Researcher: The target is the terminase small subunit from Microbacteriaceae: MVARSVSVAAREGTTRELLEATRDRIAQAVEDEKTPARDLAALTKRLMETVREIEAIDAREAEAGNGEEVADGKFSAEAV

The starting minibinder is: PTEDEIDREVLLAIIEELRKIFKKYKSEYEKSGGSSSKDKKKPIKSMIKFIAYLIKILEKRLKKL

A model of the two together, with the target as the first chain:
């Protein structure tokens, strides 16, 4: 697993890149005055979920460097 | 009700929901505040800033209605 942490990080980085692109696209739609207000509810919900997933990935990468118990990102998600 | 009135009601509902989430994250940040672990507070602080930004954008759109 230690030797494979680079490939795990690469896979999570790829997921992170997709989430960032999704975040940016949704944020553009929220900022766009032409977007119907009705759509903003769904877009805002997806945007918050996307940002939360990005932060979860970052927390997992920080934990992987230190250990599993220190930064219990899953614990924070469970508290929600 | 006109489309503008419907849009106003939808925007207000979204803003109100975001304000509730904002208060929840601020409370979480303050409960964890003063602790030695700044790394745990960074994600919470980033979320607070992001929610505030969203509220500001939505309020700006509301004023244009």
């Amino acid at each position: 697993m230690v030797a494979r942490s680079v490939s795990v990080a690469a896979r999570e980085g790829t997921t992170r890149e997709l989430l960032e692109a999704t975040r940016d696209r949704i944020a553009q739609a929220v900022e766009d005055e032409k977007t119907p207000a009705r759509d903003l509810a769904a877009l805002t919900k997806r945007l918050m979920e996307t940002v939360r997933e990005i932060e979860a990935i970052d927390a997992r990468e920080a934990e992987a460097g230190n250990g599993e118990e220190v930064a219990d990102g899953k614990f924070s998600a469970e508290a929600v | 009700p006109t489309e503008d009135e419907i849009d106003r009601e939808v925007l207000l509902a979204i803003i109100e929901e975001l304000r509730k989430i904002f208060k929840k994250y601020k409370s979480e940040y303050e409960k964890s505040g003063g602790s030695s672990s700044k790394d745990k507070k960074k994600p919470i602080k980033s979320m607070i800033k992001f929610i505030a930004y969203l509220i500001k954008i939505l309020e700006k759109r509301l004023k244009k209605l």

Modeller: Every structure here, and every gain, loss or tie in binding, is a computed estimate rather than a measurement.

Researcher: Summarise what the binder edit S37D does to binding.

Modeller: Predicted binding is about the same. This loop position makes no steady target contact as serine or aspartate, so the added charge has no evident partner. S37 stays.

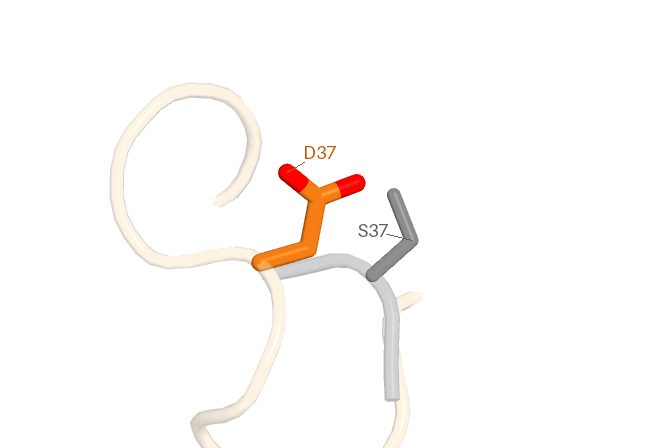
Binder edit S37D, old side chain gray and new orange, with no target residue (blue in other close-ups) near enough to draw. Throughout, dashed lines are the polar contacts of just the one model drawn; the description keeps to bonds found in a majority of the models.

Researcher: Suppose F50L were present. Would this be a poorer binder?

Modeller: No, a far better one by prediction, and it becomes the running best. On helix 2, leucine meets the same target residues as phenylalanine: L47, M48 and V51. Elsewhere, binder S46 gains a hydrogen bond to target E55, and binder L54 and L58 reach target T44 and L40, while binder I14 and L18 leave T44. The smaller side chain may let helix 2 settle more snugly against this hydrophobic surface.

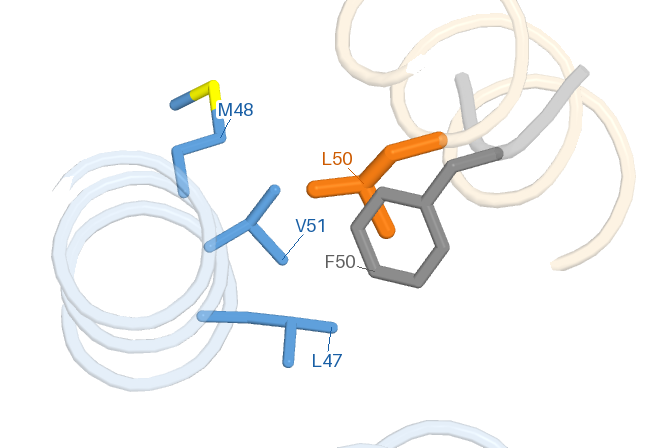
F50L beside target L47, M48 and V51.

Researcher: Say whether adding L54W raises binding.

Modeller: It doesn't; it sharply lowers predicted binding. Leucine on helix 2 rests against target T44 and L47. Tryptophan also reaches target I26, A27 and V30 and hydrogen-bonds to T44, but the pose shifts. Although binder I14 regains T44, binder M47 and L50 lose target M48, and S46 loses its bond to target E55. The bulky ring seems to gain local contacts at the expense of the overall fit. L54 stays.

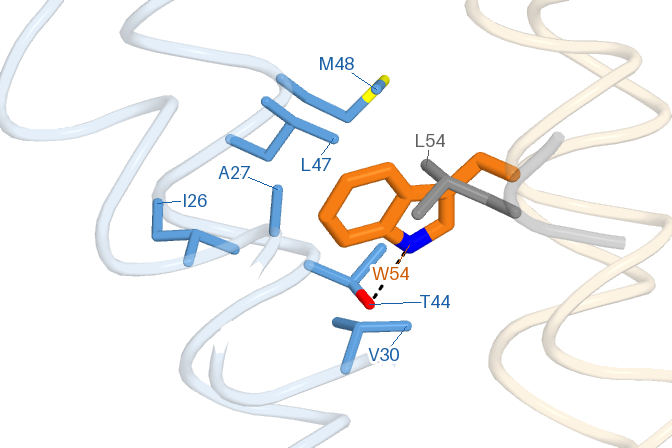
L54W among target I26, A27, V30, T44, L47 and M48.

Researcher: Where does the K38E variant stand relative to the running best?

Modeller: Level with it in the predictions. Neither side chain steadily touches the target from this helix 2 position, which may be why reversing the charge matters little. K38 is kept.

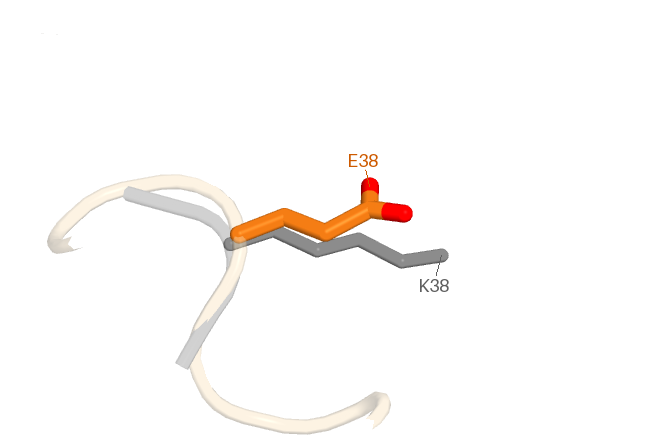
K38E, with the old binder laid onto the new pose and no target residue near enough to draw.

Researcher: What is the binding consequence of V10F?

Modeller: Reduced binding is predicted, so V10 remains. Valine on helix 1 sits against target A37, and phenylalanine extends to target R38 as well. The ring may be too large here, though the contacts alone don't explain the drop.

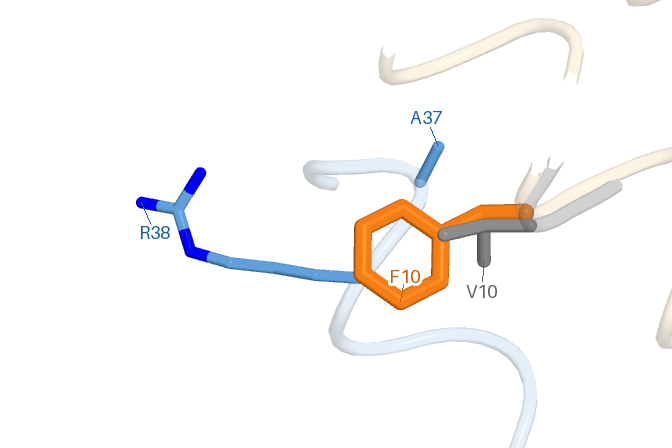
V10F beside target A37 and R38.

Researcher: Would L58Y make this a poorer binder?

Modeller: No, a better one as modelled, and it joins F50L in the running best. Leucine on helix 2 touches target L40. Tyrosine keeps that contact, reaches target V30 and hydrogen-bonds to target T44. Binder L11, L18 and L54 lose contact with target A37, M48 and T44, respectively. A ring that covers hydrophobic surface while offering threonine a hydroxyl partner apparently outweighs those losses.

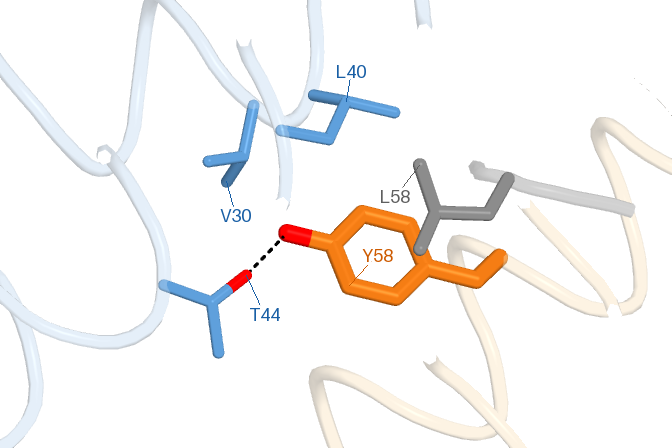
L58Y with target V30, L40 and T44.

Researcher: Does R61E raise binding?

Modeller: It doesn't; predicted binding falls steeply. Arginine on helix 2 lies against target E33 and hydrogen-bonds to the backbone of target loop residues D32, E33 and T35. Glutamate cannot donate those bonds and would bring negative charge to an acidic loop. That is a likely cause, but the variant's pose is too uncertain to assign contacts. R61 stays.

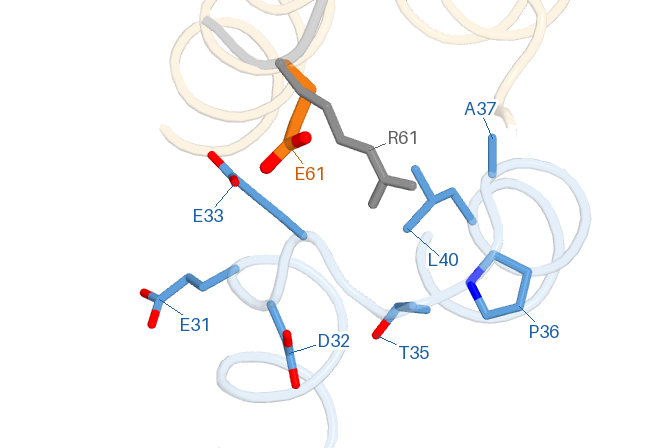
R61E laid onto the earlier design's pose, near target E31, D32, E33, T35, P36, A37 and L40.

Researcher: How does I57L compare with the running best?

Modeller: They are computed to be about level. Leucine keeps this helix 2 position's contact with target E31 and adds target V30. Binder R61 gains contact with target L40 but loses its backbone bond to target E33. These changes may offset each other, and I57 is retained.

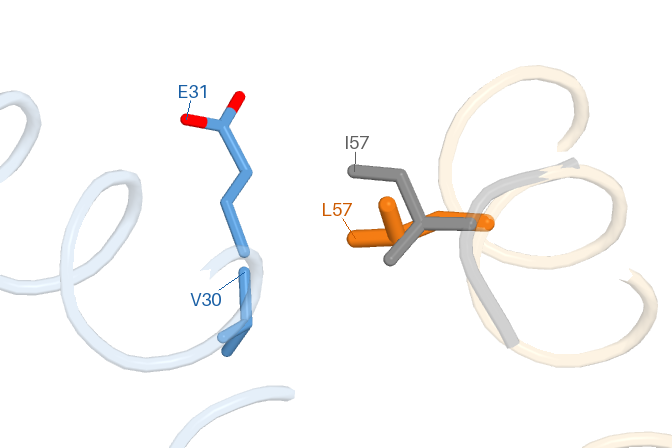
I57L beside target V30 and E31.

Researcher: Summarise the effect of I14L.

Modeller: Essentially unaltered binding is expected. Both isomers reach target L40 and A41 from helix 1, so either hydrophobic shape seems to serve. Binder I57 picks up target V30 without clear benefit, and I14 stays.

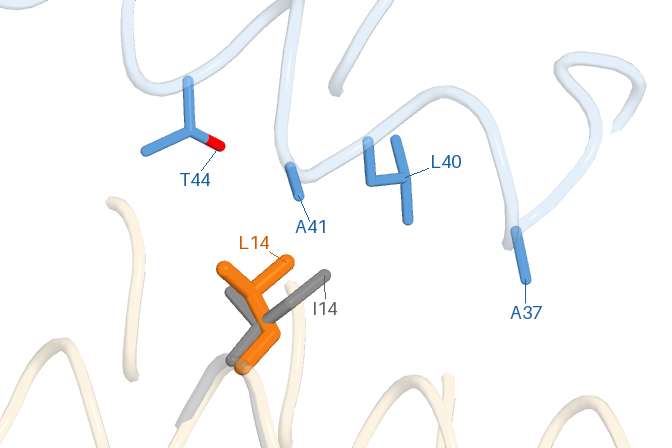
I14L with target A37, L40, A41 and T44.

Researcher: Suppose K38H were present. Would binding suffer?

Modeller: No, it is predicted to be about as good as before. Like lysine and glutamate, histidine finds no steady partner here. Binder R61 adds a contact with target L40, but the edit is not carried forward.

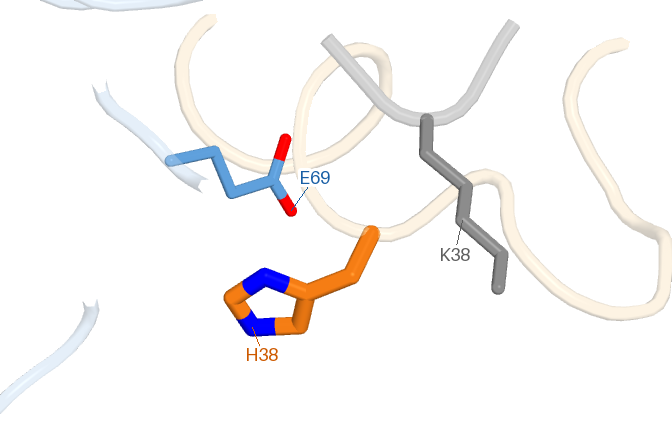
K38H with target E69.

Researcher: Say whether I51W raises binding.

Modeller: It doesn't; modelled binding is far weaker. Isoleucine on helix 2 nestles against target M48, whereas tryptophan holds no steady contact. Binder K42 also loses its salt bridges to target E55 and D58, although binder I57 and R61 gain target V30 and L40. The large ring probably cannot fit where isoleucine does, and I51 stays.

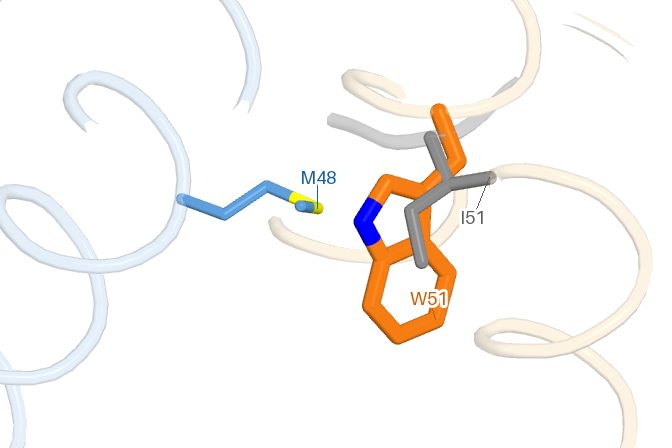
I51W with target M48.

Researcher: Where does K64R stand against the running best?

Modeller: Level, by prediction. Near the end of helix 2, both side chains lie against target E33 and form a salt bridge with it, suggesting that either positive group will do. K64 is kept.

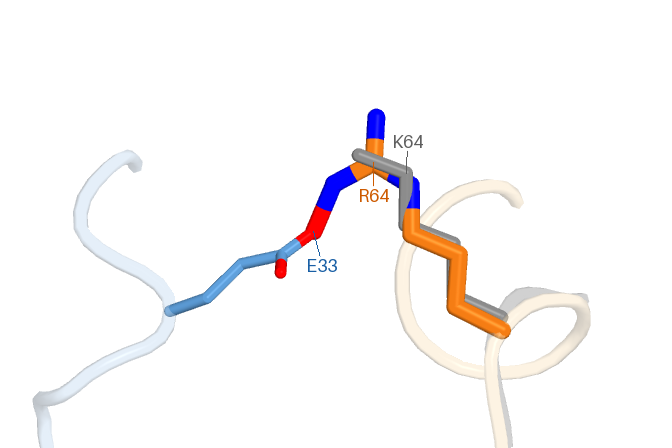
K64R beside target E33.

Researcher: What does K42H do to binding?

Modeller: It reduces predicted binding. Lysine on helix 2 forms salt bridges with target E55 and D58, while histidine only grazes E55, probably because it is shorter and mostly uncharged. A new contact between binder R61 and target L40 does not compensate, so K42 remains.

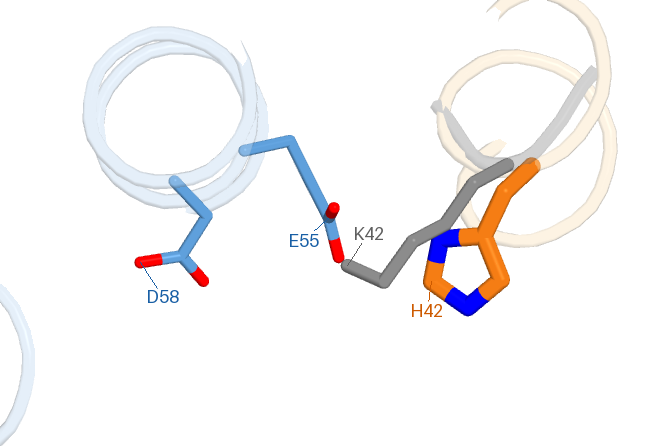
K42H with target E55 and D58.

Researcher: With Y29K, would this be a poorer binder?

Modeller: Yes, a poorer one in the predictions, so Y29 stays. Neither residue at this helix 1 position steadily contacts the target. Binder R61 loses its backbone bond to target E33, which could reflect an indirect effect, but the contacts give no clear explanation.

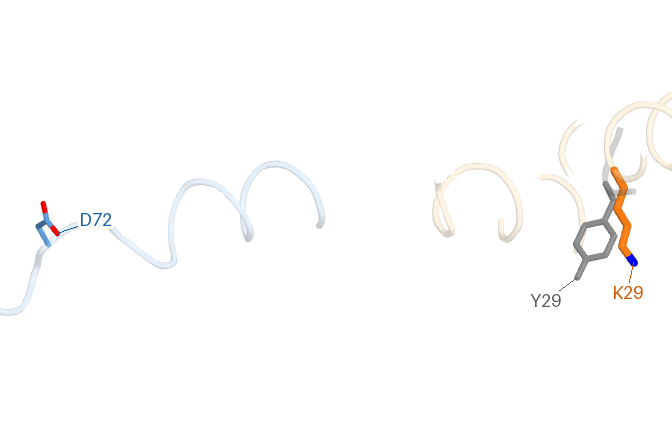
Y29K with target D72.

Researcher: Does Y53A raise binding?

Modeller: It doesn't; computed binding is flat. Tyrosine on helix 2 touches and hydrogen-bonds to target E31, and alanine gives up both interactions. They seem to contribute little, perhaps because water can satisfy the glutamate instead. The running best keeps Y53.

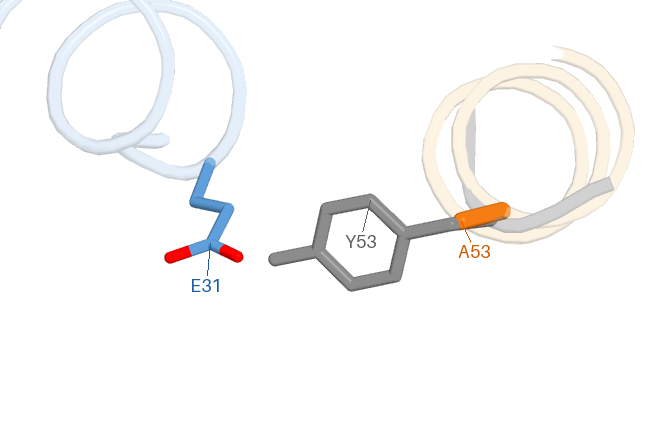
Y53A with target E31.

Researcher: Where does the K42Y variant stand relative to the running best?

Modeller: Far behind in predicted binding, so K42 stays. Tyrosine has no steady target contact, and the salt bridges to target E55 and D58 disappear, though binder R61 again reaches target L40. As with histidine, this suggests that the acidic patch wants a positive charge on a long side chain.

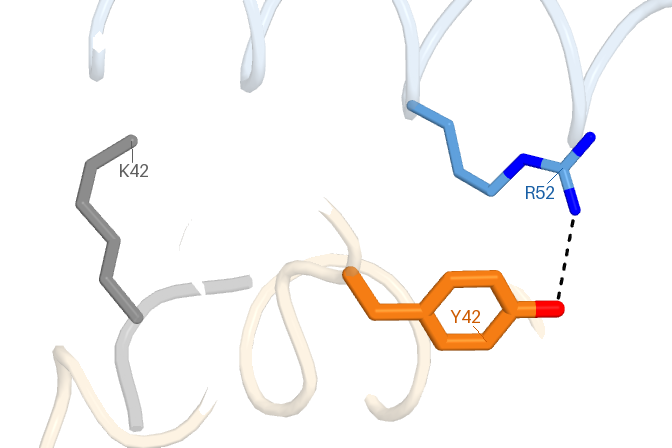
K42Y with target R52, the old binder laid onto the new pose.

Researcher: Which design is best overall?

Modeller: F50L+L58Y, which has a confidently modelled interface and is predicted to bind far better than the start: PTEDEIDREVLLAIIEELRKIFKKYKSEYEKSGGSSSKDKKKPIKSMIKLIAYLIKIYEKRLKKL

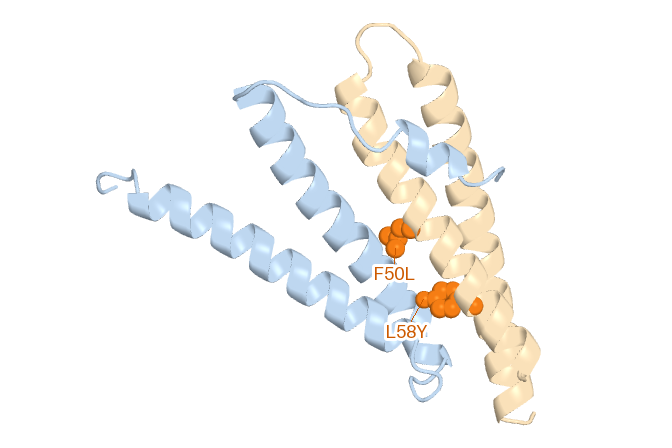
The whole final complex, target pale blue and binder pale orange, with side chains that differ from the start as orange spheres.

Researcher: What does this target want from a binder?

Modeller: The predictions favor a closely fitted hydrophobic centre on helix 2: leucine at 50 against target L47, M48 and V51, flanked by binder M47, I51 and L54. At 58 they favor tyrosine, covering target V30 and L40 and bonding to target T44. Helix 1 adds modest aliphatic side chains at 10 and 14, against target A37, L40 and A41.

On either side, they favor positive charge: binder K42 for target E55 and D58, and binder R61 for the backbone of the target's acidic loop, with lysine or arginine at 64. Binder positions 37, 38, 53 and 57 tolerate the edits tried. The predictions argue against tryptophan at 51 or 54, phenylalanine at 10 or 50, lysine at 29, and removing the positive charge at 42 or reversing it at 61.